# Shaping a minibinder against the amidohydrolase PncC

Our starting design is an 81-residue minibinder, modelled with its first helix lying across a largely helical face of the nicotinamide-nucleotide amidohydrolase PncC from an Elusimicrobiota bacterium.

Target: MYSINDEPLEVVVADMLKTQNKTIALAESCTGGMITSQLVSVPGISSNLVAGLVTYSNESKIKQLGVKSATLEKFGAVSDETAREMAEGLYKVTGADIALSVTGIAGPDGGSEEKPKGLVYIALKHQDSIESFQLKLTGNRQRIRTLATLNALDIIRKYLKKVGT

Starting binder: QNEEESRLLFRRFMQLFMLEFDDDDDFEIVNLGDEEALIEVMLKALKKGVSDSLFEAIREYAEFYGNEELLEAVEEYEARQ

On that first helix, binder Phe10, Met14 and Met18 cover a patch that includes target Leu147 and Leu150, while binder Gln15 and Leu19 meet target Leu9. The following loop reaches target Arg157, Lys158 and Thr138, and the binder's second and third helices make polar contacts with target Arg143.

All structures and outcomes here come from computer predictions, with nothing measured. Each mutant is compared with the reference, the best design up to that point.

## Glu3Ile + Phe10Leu

Problem: Binder Glu3 grazes target Gln142, and binder Phe10 rests against target Arg143, Thr146 and Leu147. Say we introduce Glu3Ile + Phe10Leu. Gain, loss or no real change in predicted binding?

Solution: A large loss, with no reliable placement for the binder. Losing the broad aromatic ring is a plausible cause, though this pair cannot separate the substitutions.

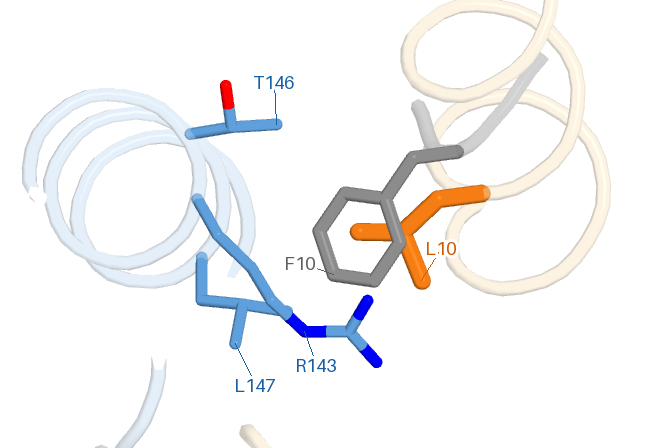
Phe10Leu beside target Arg143, Thr146 and Leu147, with the old side chain gray, the new one orange and target residues blue. Only one of the repeated predictions is pictured each time, with dashes for its possible hydrogen bonds; the text counts only contacts that most of the models share.

## Gln15Ser

Problem: Binder Gln15 leans on target Pro8 and Leu9 and hydrogen-bonds to the Leu9 backbone. Any predicted benefit from Gln15Ser?

Solution: Yes, and this mutant becomes the reference. Serine keeps the hydrogen bond, and binder Leu19 now reaches target Val12. The shorter side chain may let the helix settle closer.

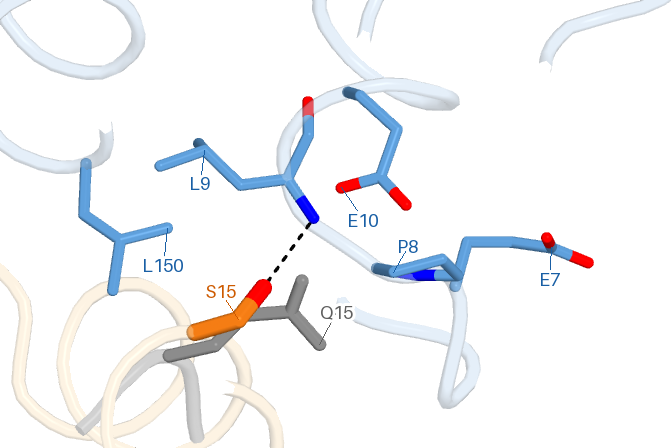
Gln15Ser near target Pro8, Leu9 and Glu10.

## Asp22Asn

Problem: In the reference, binder loop residue Asp22 forms salt bridges with target Arg157 and Lys161. Does Asp22Asn reduce predicted binding?

Solution: Yes, it does. Asparagine hydrogen-bonds to target Asp154 and touches Lys158. In this setting, those contacts apparently fail to repay the lost salt bridges.

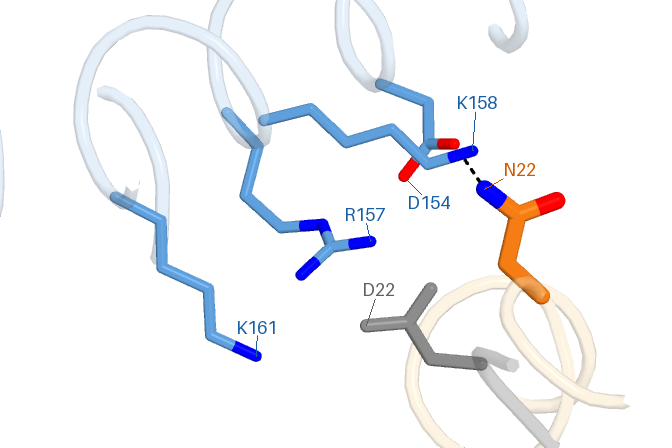
Asp22Asn among target Asp154, Arg157, Lys158 and Lys161.

## Phe10Val + Arg11Met + Asp34Glu + Glu35Leu

Problem: Next to binder Phe10, Arg11 hydrogen-bonds to target Gln38 and lies along Thr146 and Leu150. Binder Asp34 bonds through its backbone to target Thr138, and binder Glu35 pairs with target Arg143. Say we change all four. What happens to predicted binding?

Solution: It falls sharply, and no convincing complex forms. A ring and several polar groups vanish together, so blame cannot be assigned.

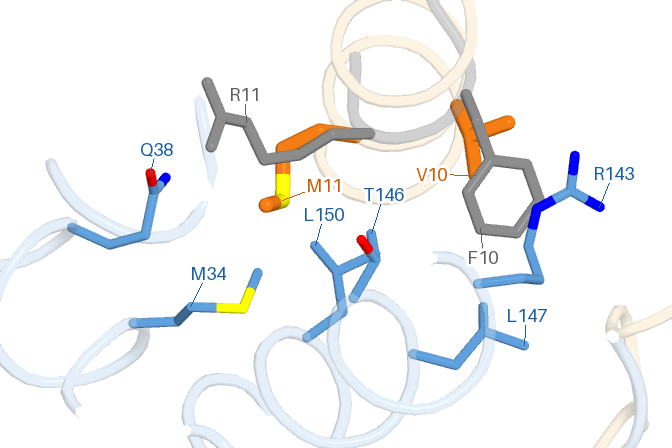
Arg11Met and Phe10Val with target Gln38, Arg143, Thr146, Leu147 and Leu150.

## Gly33Leu

Problem: The backbone of binder Gly33, in the loop before helix 2, hydrogen-bonds to target Thr138 and Arg143. Any predicted benefit from Gly33Leu?

Solution: None. It is a major liability. The bond to target Thr138 survives, but target Arg143 loses its bonds to this backbone and to binder Tyr61. The loop probably needs glycine's small size or flexibility.

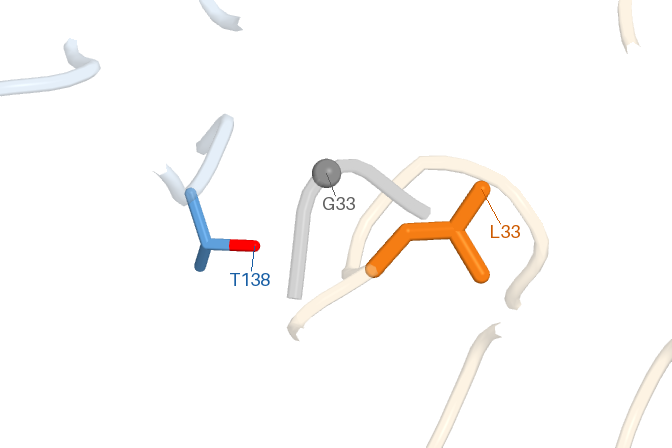
Gly33Leu near target Thr138, with the old binder overlaid on the new pose.

## Phe10Val + Leu32Phe

Problem: Binder Phe10 sits over target Arg143, Thr146 and Leu147, while binder Leu32 only brushes target Thr138 and Leu147. Does this pair reduce predicted binding?

Solution: Yes, severely, leaving the binder's position uncertain. A ring added in the loop evidently does not rescue a design lacking the one on the helix, and may do harm itself.

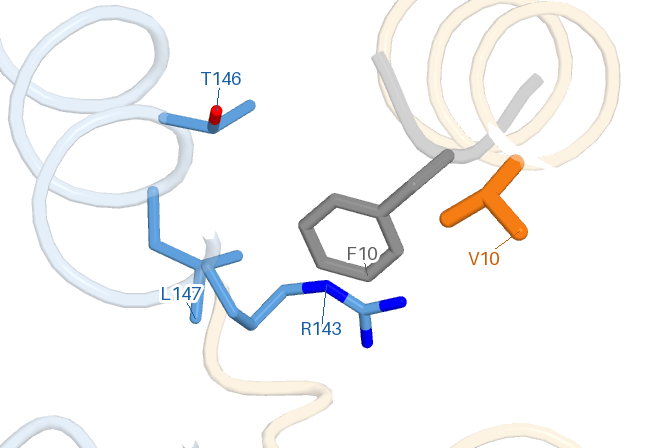
Phe10Val beside target Arg143, Thr146 and Leu147.

## Leu16Met + Met18Phe + Asp22Glu + Asn31Glu

Problem: Binder Leu16 skims target Asp6 and Glu7, and binder Met18 contacts target Leu150, Asn151 and Asp154. Binder Asp22 has its salt bridges, and the binder's Asn31 backbone bonds to target Thr138. Say we substitute all four. Predicted gain, loss or neither?

Solution: A large loss, without a dependable binding mode. A rigid ring may fit poorly where flexible methionine lay, but any of the substitutions could contribute.

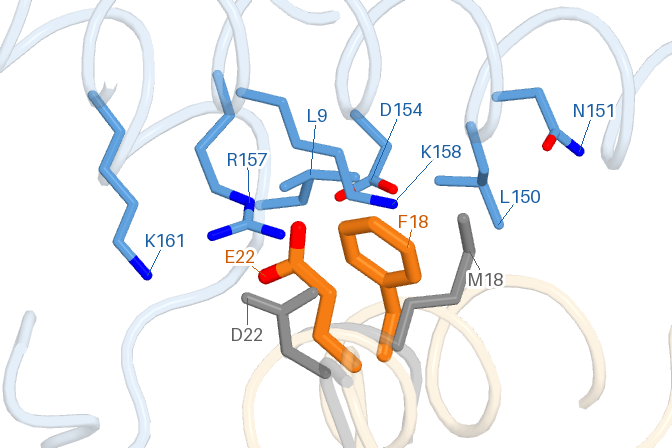
Met18Phe and Asp22Glu overlaid on the reference pose, near target Leu150, Asn151, Asp154 and Arg157.

## Phe10Leu

Problem: Binder Phe10 spans target Arg143, Thr146 and Leu147. Any predicted benefit from Phe10Leu alone?

Solution: None, and the cost is large. Leucine reaches only target Leu147. Binder Arg11 also loses target Thr146, and binder Tyr61 loses target Arg143. The ring's breadth seems to seat this whole region, which could explain the earlier mutants that replaced it.

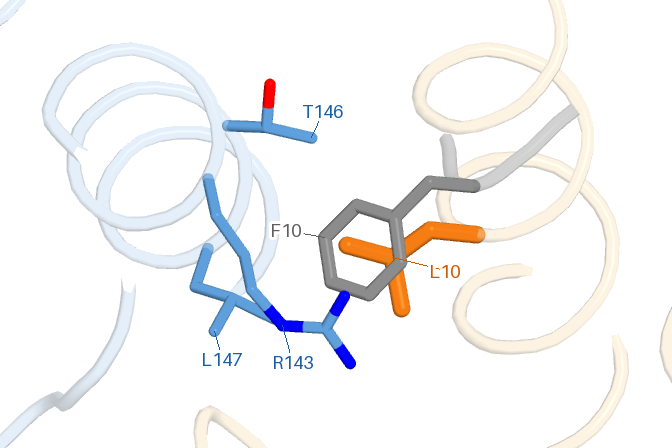
Phe10Leu with target Arg143, Thr146 and Leu147.

## Arg7Leu

Problem: Binder Arg7, early in helix 1, lies against target Gln142. Does Arg7Leu reduce predicted binding?

Solution: No, binding is predicted to hold about level, and the reference stays. Leucine touches target Gln142 and Arg143, suggesting that a carbon chain serves here without the charge.

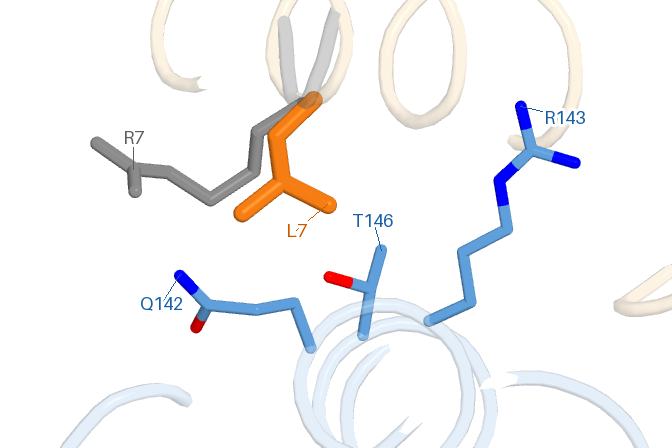
Arg7Leu near target Gln142, Arg143 and Thr146.

## Arg7Tyr + Arg11Ala + Leu16Val + Leu19Met

Problem: Along binder helix 1, Arg7 meets target Gln142, Arg11 bonds to target Gln38, Leu16 skims target Asp6 and Glu7, and Leu19 contacts target Leu9, Val12 and Arg157. Say we replace all four. How does predicted binding respond?

Solution: With a large loss. Binder Tyr7 adds target Met34 and Thr146, but Ala11 scarcely reaches the target, Val16 makes no lasting contact, and Met19 gives up target Arg157. Stripping the long side chain from position 11 is a likely but unisolated cause.

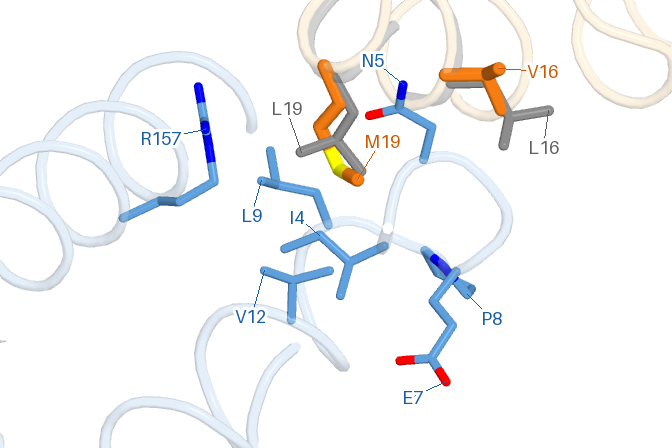
Leu19Met and Leu16Val near target Glu7, Pro8, Leu9, Val12 and Arg157.

## Met14Arg + Leu19Met + Val30Ile + Leu38Phe

Problem: Binder Met14 covers target Leu147 and Leu150, and binder Leu19 sits by target Leu9. Binder Val30 lightly touches target Leu135, Leu137 and Leu147, as binder Leu38 does target Arg143. Any predicted benefit from these substitutions?

Solution: None. The mutant fares far worse and finds no trustworthy pose. Putting a charge against the target's leucines is the natural suspect, though it was not tested alone.

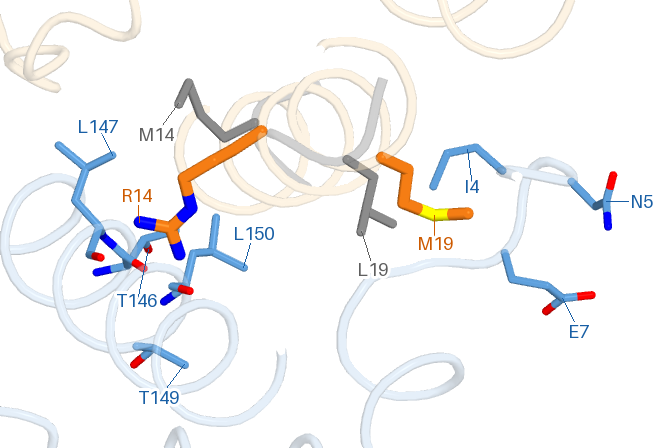
Leu19Met and Met14Arg overlaid on the reference pose, with target Ile4, Glu7, Leu147 and Leu150.

## Arg11Ile + Met18His + Asp34Ser + Leu38Met

Problem: Binder Arg11 and Met18 flank target Leu150, binder Asp34 bonds to target Thr138, and binder Leu38 grazes target Arg143. Does changing this set reduce predicted binding?

Solution: Yes, greatly, and the docking is uncertain. Isoleucine cannot hydrogen-bond to target Gln38, and histidine is a more polar cover for target Leu150. Either could matter.

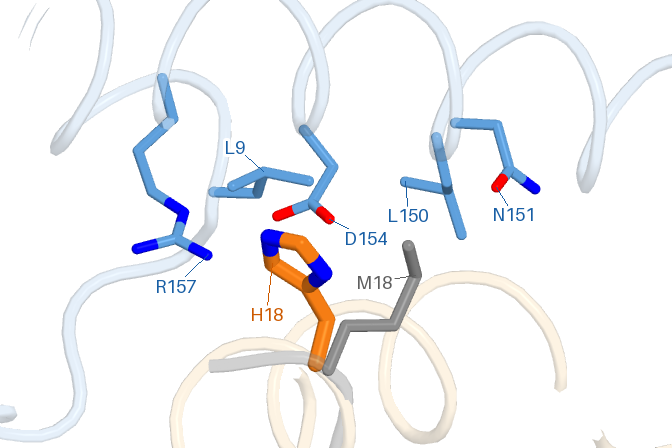
Met18His overlaid on the reference pose, near target Leu150, Asn151 and Asp154.

## Glu35Asn

Problem: Binder Glu35, on helix 2, forms a salt bridge with target Arg143. Say we introduce Glu35Asn. Predicted gain, loss or no real change?

Solution: A loss. Asparagine still hydrogen-bonds to target Arg143, but binder Asp34 lets go of target Thr138. The shorter, neutral side chain probably holds the arginine less well.

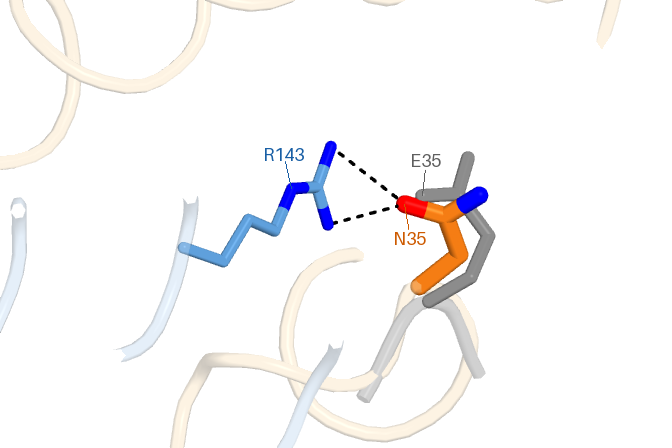
Glu35Asn beside target Arg143.

## Phe10Leu + Leu19Glu + Asp23Glu + Ser51Tyr

Problem: Binder Phe10 and Leu19 lie against target Leu147 and Leu9, respectively. Binder Asp23 just reaches target Lys161, and binder Ser51 just reaches target Asp6. Any predicted benefit from changing all four?

Solution: None. It is a heavy liability, with no credible complex. Phe10Leu was already very costly alone, so we learn little about its companions.

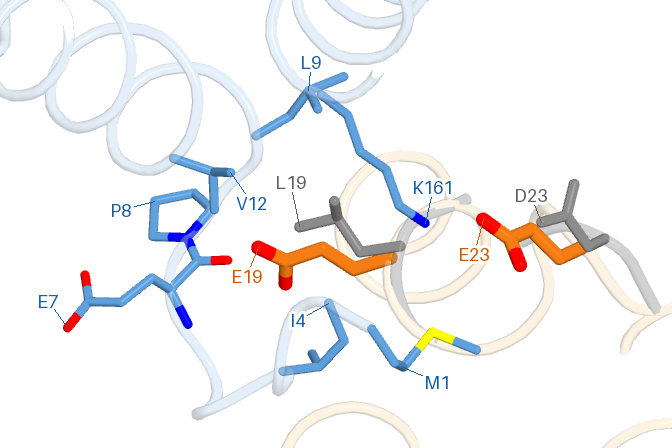
Leu19Glu and Asp23Glu overlaid on the reference pose, near target Leu9, Val12 and Lys161.

## Leu19Ile + Asp22Leu

Problem: Binder Leu19 contacts target Leu9, Val12 and Arg157, while binder Asp22 pairs with target Arg157 and Lys161. Does this pair reduce predicted binding?

Solution: Yes. Binder Ile19 shifts to target Pro8 and Leu9, binder Leu22 leans on target Arg157, and binder Asp23 takes over the salt bridges. However, binder Arg11, Ser15 and Ser53 lose contacts with target Leu150, Leu9 and Asp6, respectively, suggesting a less favorable seating.

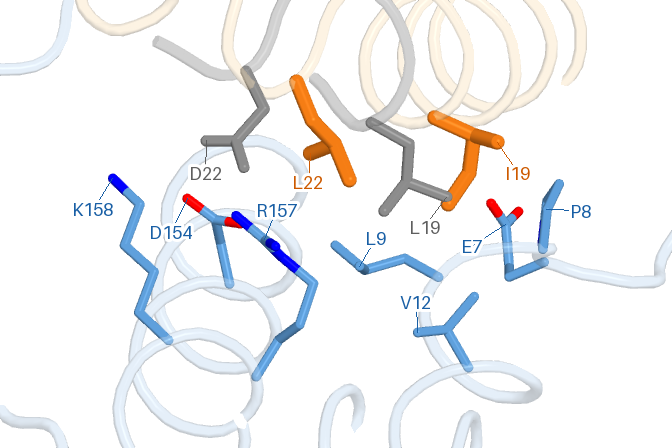
Leu19Ile and Asp22Leu near target Pro8, Leu9, Val12 and Arg157.

## Leu19Met + Val30Trp + Leu32Ser + Tyr65Gln

Problem: Binder Leu19 sits by target Leu9, binder Val30 and Leu32 brush target Leu147, and binder Tyr65, on helix 3, hydrogen-bonds to target Arg143. Say we substitute all four. Where does predicted binding go?

Solution: There is no real change, so the reference stays. Binder Met19 keeps leucine's contacts and adds target Pro8, while Trp30 and Gln65 make no persistent contact. Binder Ser32 and its loop neighbors form new hydrogen bonds with target Thr138, perhaps offsetting the losses.

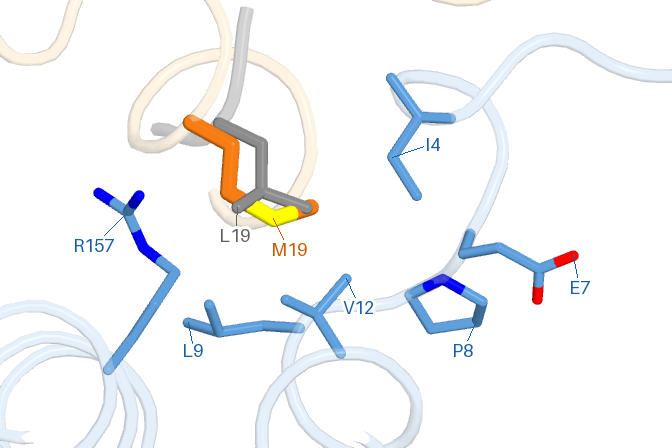
Leu19Met with target Pro8, Leu9, Val12 and Arg157.

## Arg11Tyr + Leu32Val

Problem: Binder Arg11 bonds to target Gln38 and lies along Thr146 and Leu150. Binder Leu32 grazes target Thr138 and Leu147. Any predicted benefit from this pair?

Solution: Yes, and it becomes the reference. Binder Tyr11 keeps arginine's contacts and adds a hydrogen bond to target Glu10, while binder Val32 settles against target Leu147. A ring tipped with a hydroxyl seems suited to this partly polar surface, though either substitution could drive the gain.

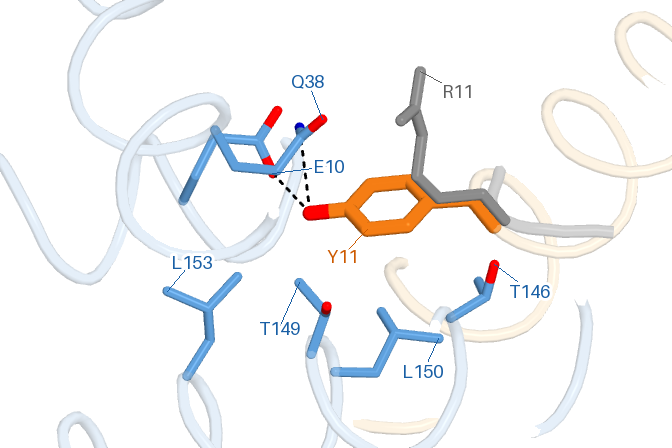
Arg11Tyr among target Glu10, Gln38, Thr146 and Leu150.

## Leu16Phe + Asp22Thr + Val30Asn + Leu38Val

Problem: Binder Asp22 pairs with target Arg157 and Lys161. Binder Leu16, Val30 and Leu38 make only glancing contact, near target Asp6, Leu137 and Arg143, respectively. Does replacing them all reduce predicted binding?

Solution: No, it increases it, and all four are carried forward. Binder Phe16 lies across target Asp6, Glu7 and Pro8. Binder Asn30 touches target Leu137 and bonds to Asn151, while binder Val38 stays marginal.

Binder Thr22 hydrogen-bonds to target Asp154 and Lys158, so a charge at 22 is not essential. The binder's loop around position 32 also rearranges its backbone bonds. Firmer contacts at 16 and 30 may explain the gain, but nothing is isolated.

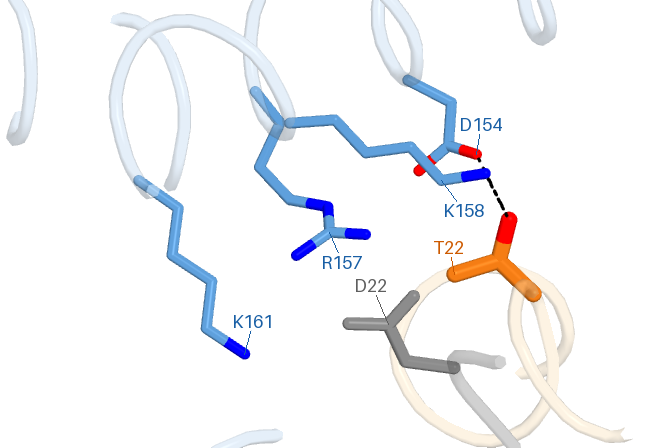
Asp22Thr among target Asp154, Arg157, Lys158 and Lys161.

## What this target wants

The last mutant is the overall best, with a confidently modelled interface and a far better prediction than the start. It carries Arg11Tyr + Gln15Ser + Leu16Phe + Asp22Thr + Val30Asn + Leu32Val + Leu38Val.

Final binder: QNEEESRLLFYRFMSFFMLEFTDDDDFEINNVGDEEAVIEVMLKALKKGVSDSLFEAIREYAEFYGNEELLEAVEEYEARQ

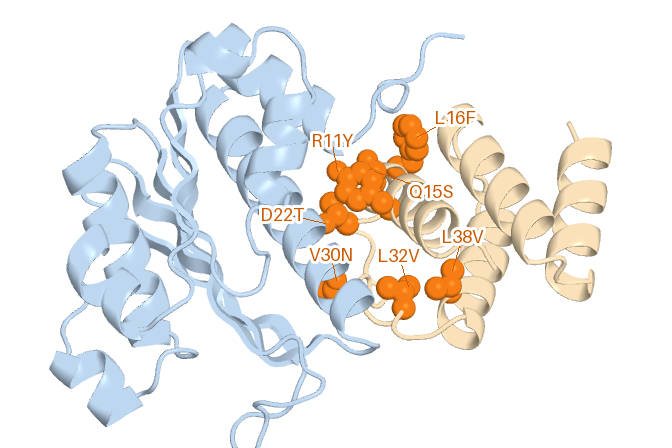
The final complex, with the target pale blue, the binder pale orange and side chains that differ from the start as orange spheres.

The predictions favor an interface carried by binder helix 1. The clearest evidence is for Phe10 over target Arg143, Thr146 and Leu147, and for a small serine at 15 bonding to the target's Leu9 backbone. Binder Met14 and Met18 cover target Leu150, and position 19 appears to accept leucine or methionine beside target Leu9. Position 7 tolerates arginine or leucine.

From combined substitutions, the predictions also favor a large hydrogen-bonding side chain at 11, an aromatic at 16, and Asn30 and Val32 in the binder's loop. Facing target Asp154 and Lys158, the final binder uses polar Thr22, with Asp23 supplying a salt bridge to the lysine.

They argue against shrinking binder Phe10, putting bulk at Gly33, or simply swapping the acids at 22 and 35 for asparagine. More tentatively, they discourage charged or polar side chains at binder positions 14 and 18, over the target's leucine patch.